# Mutations in a nanobody designed against Spo0E like sporulation regulatory protein

The target is Spo0E like sporulation regulatory protein.

Target sequence: MSSLSIVNKTQEIYPSSLEKIEKKRKQLFHTAKTYGIYAPETLRCSRELDLLIVEFQEKCLSVQIDS

Starting nanobody (both chains are numbered sequentially): QVQLVESGGGSVQAGGSLRLSCAASGVTFGIKVMGWFRQAPGKQREFVAAILTRIDEPYYADSVKGRFTITRDNAKNTMYLQMDSLKPEDTAVYYCNAVRITPSGEPYEYWGQGTQVTVSS

The two are predicted to dock like this:
């Protein structure tokens, strides 16, 4: 099993939190343009983005503690 | 609770500029939108500009596009409205607005007490 194959399996099983955050940022931009900045859809999307950011921050702290 | 305090209002002649500030304090965690609304005598309160706090993306009413610029200083929890090329039609009380969303998804809306902007011809 090559190093590339191992990396691909890890990325497939454990996708980057940064990729999720960037996807949600783009979704927030589109939602605001479509429904308006104060719309419930936009506010929900912004809350979801915050939750992803908090999850990422918690993951970063966990790695620092373990190392 | 969130407290919003506006400043920077005043009187200017047409073509002049003013910069409004809105400082947020208290439970500011979860503020998703900050914005400016205005109300002229005898009229309904109307949207001016707003900014999505997480991505710093501004949105403007058509009547102010190209003349007003909204920005935010995340470290100070302060929003600014730079108002250029002011017209007598911009005369109003300007209100700061914020929407906070709780972790459970419940929205709360907050308003400042307003700051007067007067533009004389």
């Amino acid at each position: 099993m090559s190093s590339l194959s191992i990396v691909n399996k890890t990325q497939e099983i454990y996708p980057s939190s940064l990729e999720k955050i960037e996807k949600k940022r783009k979704q927030l931009f589109h939602t605001a343009k479509t429904y308006g900045i104060y719309a419930p859809e936009t506010l929900r999307c912004s809350r979801e983005l915050d939750l992803l950011i908090v999850e990422f921050q918690e993951k970063c702290l966990s790695v620092q503690i373990d190392s | 609770q969130v407290q919003l305090v506006e400043s920077g209002g005043g009187s200017v002649q047409a073509g002049g500029s003013l910069r409004l500030s809105c400082a947020a304090s208290g439970v500011t965690f979860g503020i998703k939108v900050m914005g400016w609304f205005r109300q002229a005598p005898g009229k309904q309160r109307e949207f001016v500009a707003a900014i999505l706090t997480r991505i710093d993306e501004p949105y403007y009413a058509d009547s102010v596009k190209g003349r007003f610029t909204i920005t935010r200083d995340n470290a100070k929890n302060t929003m600014y409205l730079q108002m250029d090329s002011l017209k007598p039609e911009d005369t109003a009380v300007y209100y700061c607005n914020a929407v906070r969303i709780t972790p459970s998804g419940e929205p709360y809306e907050y308003w400042g007490q307003g700051t007067q902007v007067t533009v004389s011809s």

The structures and the binding outcomes judged from them are all computed, not measured.

## R54L + I55Y

Modeling suggests that, upon the R54L + I55Y mutations in CDR2, the binder loses affinity. In the parent sequence, Arg54 forms a salt bridge with target Asp50 and lies against Leu49 and Ile53, while binder Ile55 rests on target Arg25, Leu28 and Phe29. The variant cannot be placed reliably on the target. Either the lost charge pair or the bulky tyrosine could be responsible, and both mutations are discarded.

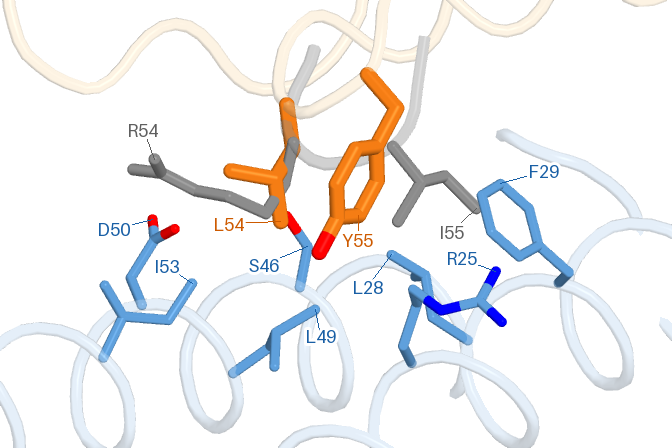
R54L + I55Y near target Arg25, Phe29, Leu49 and Asp50, with old side chains in gray, new ones in orange and target residues in blue. Each close-up shows one of several predicted models, with close polar atoms joined by dashes; only those that persist from model to model count as bonds in the text.

## K32N + T102G

All told, the K32N + T102G variant is predicted to bind much more strongly. In CDR1, Lys32 lies against target Ser46 and Arg47 and forms a salt bridge with Asp50; the shorter Asn32 hydrogen-bonds to both Ser46 and Asp50. Binder position 102, in CDR3, only grazes target Arg47 with either residue. The new hydrogen bonds are a plausible cause, although this comparison cannot separate the mutations. The variant becomes the parent sequence.

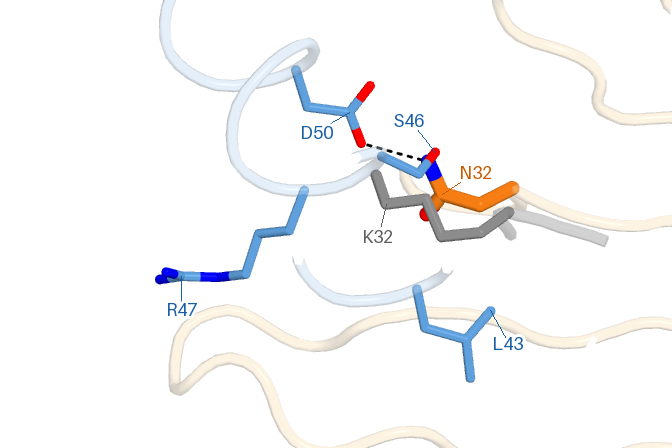
K32N beside target Leu43, Ser46, Arg47 and Asp50.

## V33I

The V33I variant gains predicted affinity. Both side chains at this CDR1 position sit against the target's loop residues Ile37 and Tyr38, and isoleucine's extra carbon may fill the space more closely. The contacts alone do not explain the gain, since others disappear, including the hydrogen bond from binder Asn97 to target Tyr38. Ile33 joins the parent sequence.

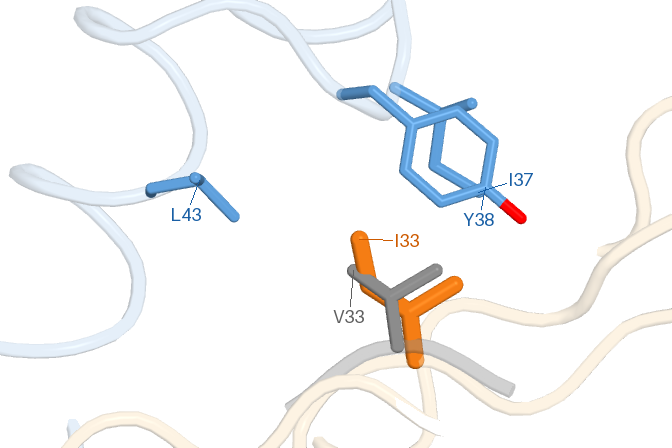
V33I with target Ile37, Tyr38 and Leu43.

## E57M + I101F

Modeling suggests that E57M + I101F costs the binder a great deal of affinity. In the parent sequence, Glu57 in CDR2 touches target Phe29, and Ile101 in CDR3 lies across target Leu43 and Arg47. No dependable complex emerges for the variant. A rigid ring may be too large at position 101, but the methionine could also be at fault. Neither is kept.

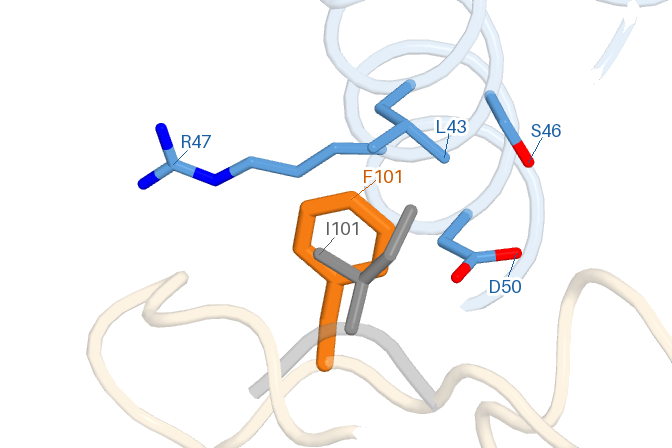
I101F near target Leu43, Ser46, Arg47 and Asp50.

## I55L

Overall, the I55L variant is expected to bind more weakly. Leucine meets the same helical target residues as isoleucine, Arg25, Leu28 and Phe29, but neighboring binder Leu52 loses contact with target Thr42. As the two side chains are isomers, the result suggests that this patch is sensitive to shape as well as hydrophobicity. Ile55 stays.

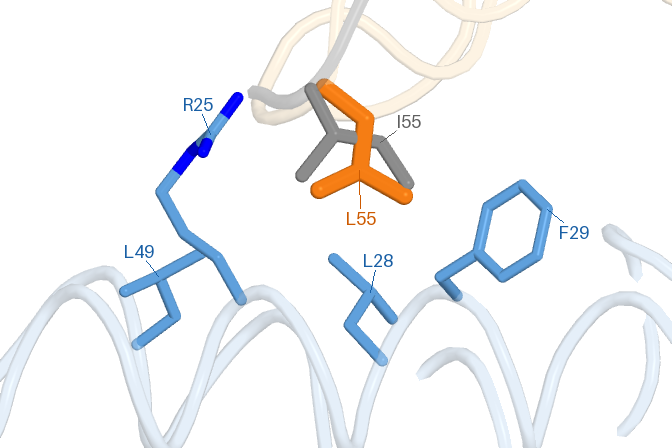
I55L against target Arg25, Leu28 and Phe29.

## R54Y

The R54Y variant suffers a large loss of predicted affinity. Tyrosine preserves the backbone hydrogen bond to target Arg25 and the contact with Leu49, and it extends to Ile53. However, the salt bridge to target Asp50 becomes a hydrogen bond, and binder Asn32 loses its own bond to that aspartate. The ring may crowd the polar network there, and the parent sequence keeps Arg54.

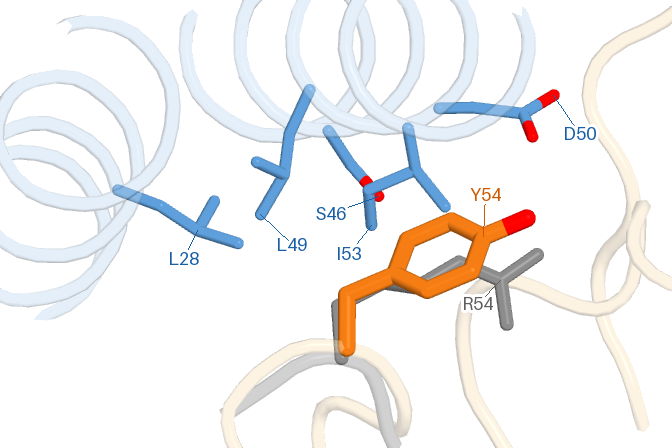
R54Y among target Ser46, Leu49, Asp50 and Ile53.

## A50T

According to the model, A50T sharply lowers the binder's affinity. Ala50, in CDR2, is only in marginal contact with target Ile37 and Tyr38, yet the threonine variant has no convincing bound arrangement. A branched, polar side chain may take up room that the target loop needs, though there are no new contacts to confirm this. Alanine is retained.

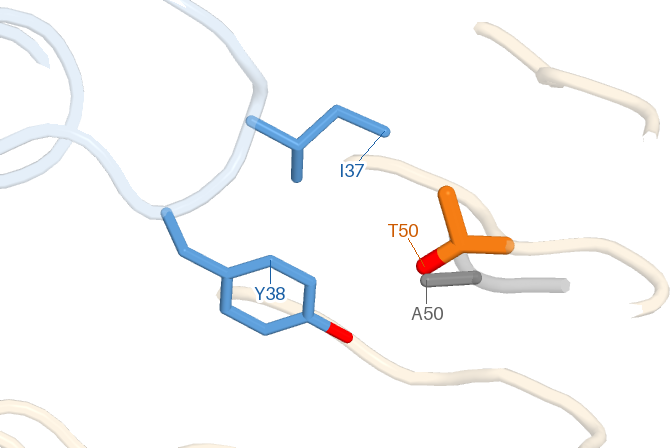
A50T beside target Ile37 and Tyr38.

## P103Q

On balance, the P103Q variant is predicted to bind about as well as the parent sequence. This CDR3 position hydrogen-bonds to target Arg47 through its backbone with either residue, which probably explains why the side chain can change at little cost. The mutation is not adopted.

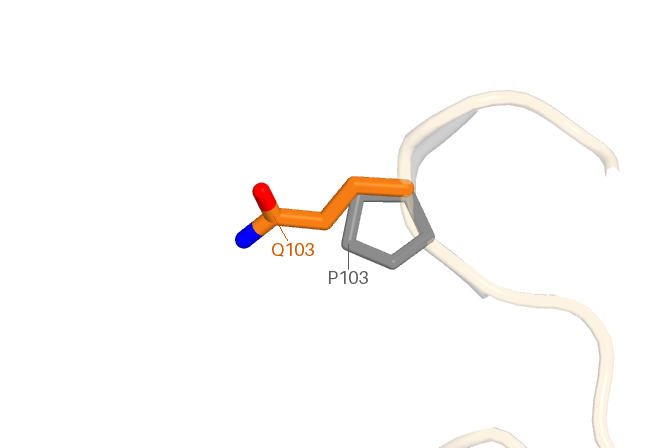
P103Q, with no target residue near enough to be drawn.

## G105R

The G105R variant loses affinity in the prediction. Gly105, in CDR3, scarcely reaches target Arg47, whereas the new arginine lies against it. The added contact brings positive charges together, and their repulsion likely outweighs the packing. The parent sequence is unchanged.

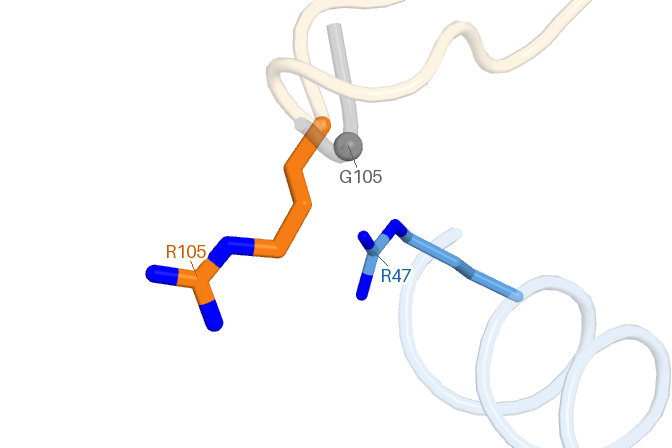
G105R next to target Arg47.

## G35V

Modeling indicates that, with G35V, the binder loses much of its affinity. Gly35, at the end of CDR1, just brushes target Tyr38, and the valine variant yields no trustworthy complex. The absence of a side chain may be what makes room for the tyrosine ring, although valine could also disturb the nanobody's own packing. Gly35 remains.

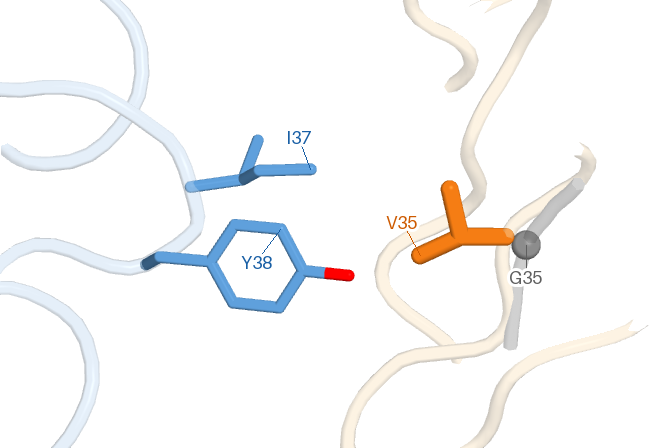
G35V near target Ile37 and Tyr38.

## N32K

All told, the N32K variant is computed to bind far more weakly. Lysine restores the salt bridge with target Asp50 and the packing against Ser46 and Arg47, but gives up asparagine's hydrogen bonds to Ser46 and Asp50. New contacts from binder Ile33 and Val99 to target Leu43 do not compensate.

Because Gly102 is still present, this reversion isolates the value of Asn32, which is kept. A short, neutral amide seems to suit the site better than a long cation that also lies beside target Arg47.

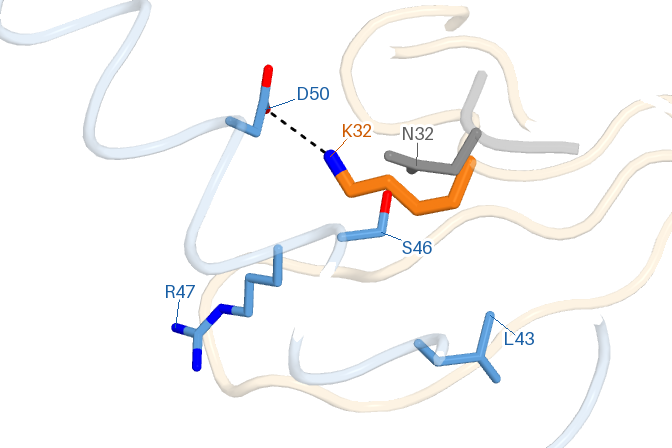
N32K with target Leu43, Ser46, Arg47 and Asp50.

## R54E

The R54E variant roughly keeps its predicted affinity. Glutamate trades the salt bridge for an unfavorable approach to the like charge of target Asp50, but gains hydrogen bonds to Ser46 and the Asp50 backbone. Contacts with target Arg25 and Leu49 persist. These effects may cancel, which suggests that a positive charge is dispensable here if a flexible side chain can make other polar contacts. The parent sequence stands.

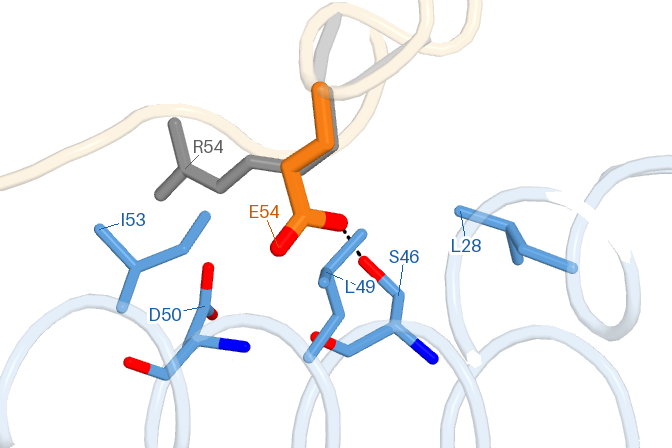
R54E among target Ser46, Leu49 and Asp50.

## N32T + I51N

Modeling suggests that N32T + I51N weakens binding. Thr32 still hydrogen-bonds to target Ser46 but, unlike asparagine, makes no bond to Asp50. Binder position 51, in CDR2, hardly meets target Ile37 before or after mutation. The missing bond may account for the loss, as may a polar replacement for an isoleucine that usually supports the nanobody fold. Both mutations are dropped.

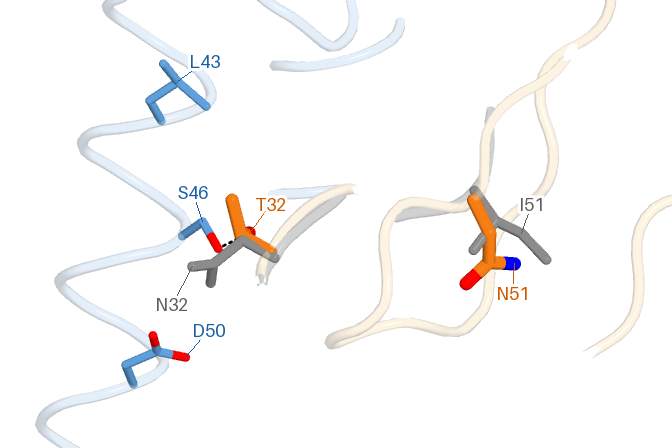
N32T + I51N, with target Leu43, Ser46 and Asp50 drawn.

## R54Q + P107L

Taken together, R54Q + P107L gives a variant predicted to bind more strongly. In place of the salt bridge, Gln54 hydrogen-bonds to target Asp50 and to both the side chain and backbone of Ser46. It keeps the contacts with target Arg25 and Leu49 and adds packing against Leu28 and Ser46. In CDR3, Leu107 rests on target Leu43, as proline does.

Glutamine plausibly offers glutamate's reach without its repulsion, but leucine may also contribute. Both mutations enter the parent sequence.

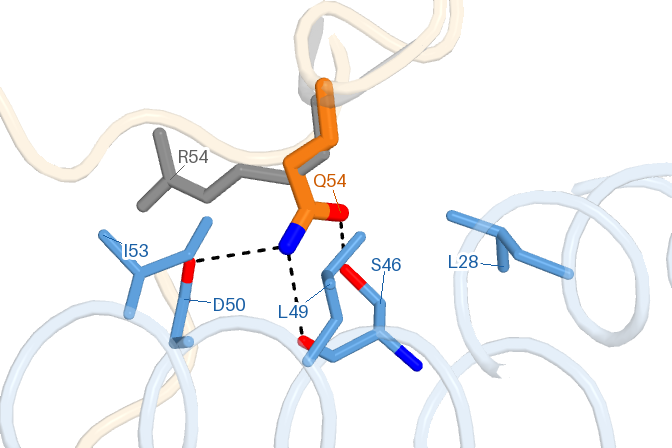
R54Q with target Leu28, Ser46, Leu49 and Asp50.

## I101M + G105E

The I101M + G105E variant loses predicted affinity. Met101 keeps isoleucine's contact with target Leu43 but exchanges Arg47 for Arg44, with which binder Glu105 also forms a salt bridge. Despite some new packing from CDR1, the backbone bond from binder Pro103 to target Arg47 is lost, as are the contacts of binder Leu107 with target Leu43 and binder Gln54 with target Leu28. CDR3 appears to shift at a net cost, and neither mutation is carried forward.

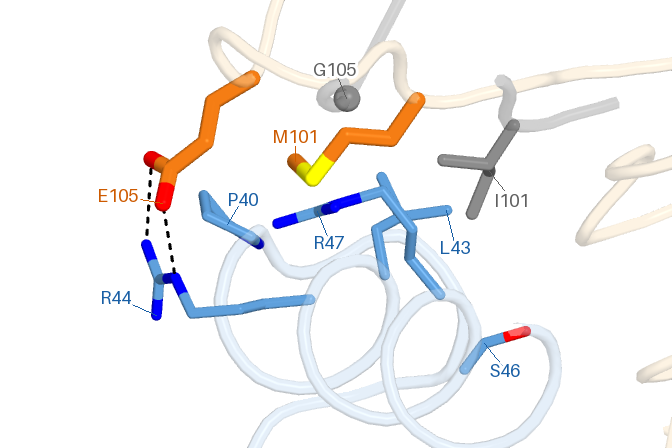
I101M + G105E near target Leu43, Arg44 and Arg47.

## I33V + N97Y

In the model, I33V + N97Y causes a steep fall in affinity. Val33 still contacts target Ile37 and Tyr38. In CDR3, Tyr97 packs against target Tyr38, which Asn97 only skims. Binder Ala50 and Val99 also gain contacts with the loop, while Leu107 leaves target Leu43. The variant undoes the favorable V33I mutation and may additionally crowd the loop, so more contact need not mean a better fit. The parent sequence is retained.

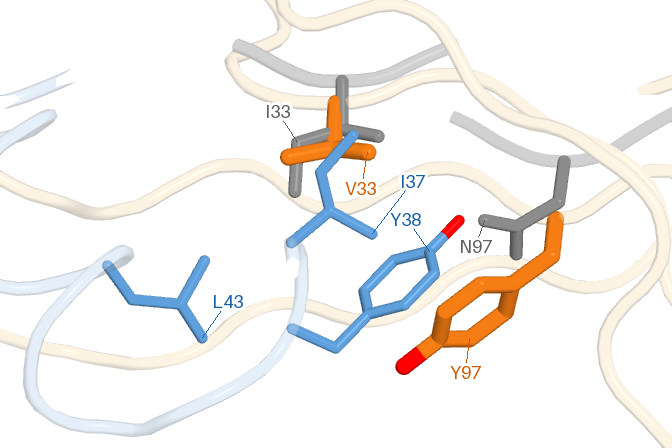
I33V + N97Y around target Ile37, Tyr38 and Leu43.

## Q54W

Overall, the Q54W variant is expected to bind much more weakly. Tryptophan keeps hydrogen bonds to target Arg25 and Asp50 and packs against Leu49 and Ile53, but loses glutamine's contacts with Ser46 and Leu28. As with tyrosine, a large ring seems poorly suited to a site that accepts slender polar side chains. Gln54 stays.

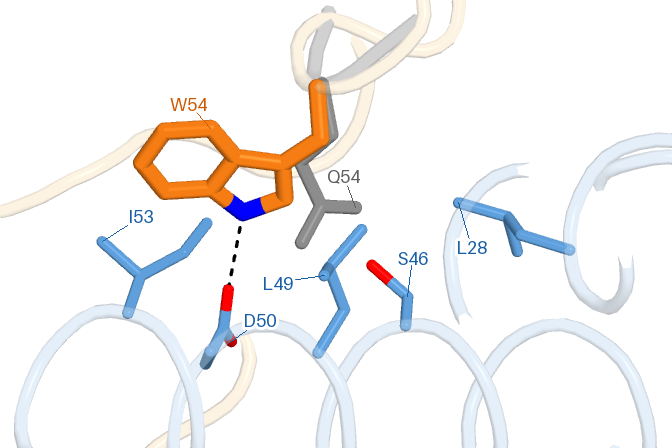
Q54W among target Leu28, Ser46, Leu49, Asp50 and Ile53.

## I51D + I55L

The I51D + I55L variant has lower predicted affinity. Binder position 51 remains at the fringe of target Ile37, and Leu55 meets target Arg25, Leu28 and Phe29 as isoleucine does, so the contacts offer little explanation. I55L alone is unfavorable in an earlier parent sequence and could account for the result, leaving the effect of aspartate unresolved. Both isoleucines are kept.

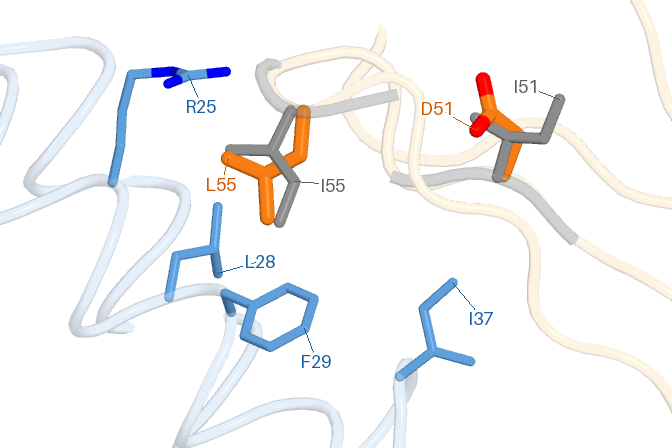
I51D + I55L with target Arg25, Leu28, Phe29 and Ile37.

## V99R + I101L

Modeling suggests that, upon the V99R + I101L mutations in CDR3, the binder loses affinity. Arg99 lies against target Tyr38, which valine hardly reaches, and Leu101 adds target Ser46 to the existing Leu43 and Arg47 contacts. However, binder Ala50 loses target Tyr38, and binder Leu107 loses target Leu43. Either new side chain might displace its neighbors, and the parent sequence is unchanged.

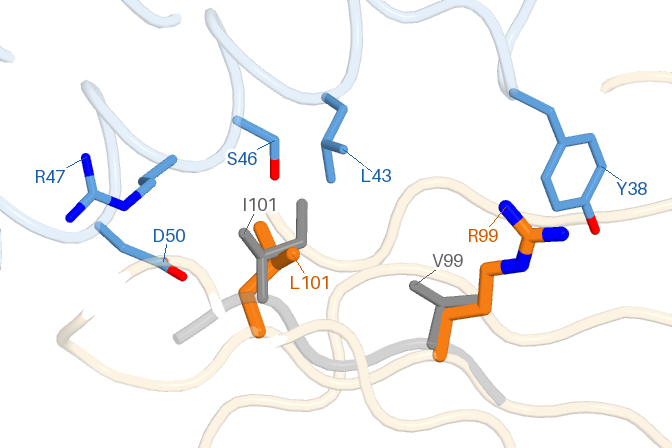
V99R + I101L near target Tyr38, Leu43, Ser46 and Arg47.

## The final sequence and the target's preferences

The best design overall carries K32N + V33I + R54Q + T102G + P107L. Its interface is modeled with confidence, and it is predicted to bind much more strongly than the starting nanobody.

Final sequence: QVQLVESGGGSVQAGGSLRLSCAASGVTFGINIMGWFRQAPGKQREFVAAILTQIDEPYYADSVKGRFTITRDNAKNTMYLQMDSLKPEDTAVYYCNAVRIGPSGELYEYWGQGTQVTVSS

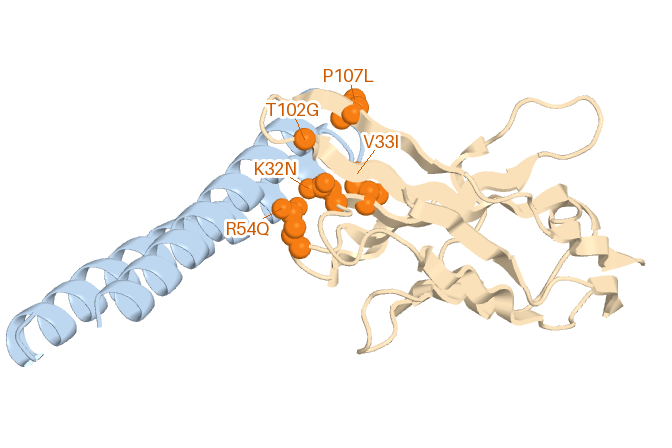
The whole final complex, with the target in pale blue, the binder in pale orange and side chains that differ from the start as orange spheres.

At target Ser46 and Asp50, the predictions favor neutral amides able to hydrogen-bond to both residues. Binder Asn32 has the most direct support, while Gln54 improves the design in company with Leu107. Salt bridges to Asp50 appear unnecessary.

Around the target's Ile37 and Tyr38 loop, they favor a close hydrophobic fit, supplied by binder Ile33, Leu52 and Tyr59 and by framework Phe37 and Phe47, with small residues at binder positions 35 and 50. On the helical patch of target Arg25, Leu28 and Phe29, isoleucine is preferred to leucine at binder position 55.

Target Leu43 is covered by the aliphatic side chains of binder Ile101 and Leu107, and target Arg47 by Ile101 and a backbone hydrogen bond from position 103, where proline and glutamine both serve. Every variant replacing Ile101 fares worse, though each carries a second mutation.

The predictions disfavor lysine at binder position 32, aromatic rings at 54, added bulk at 35 or 50, and a positive charge at 105 beside target Arg47.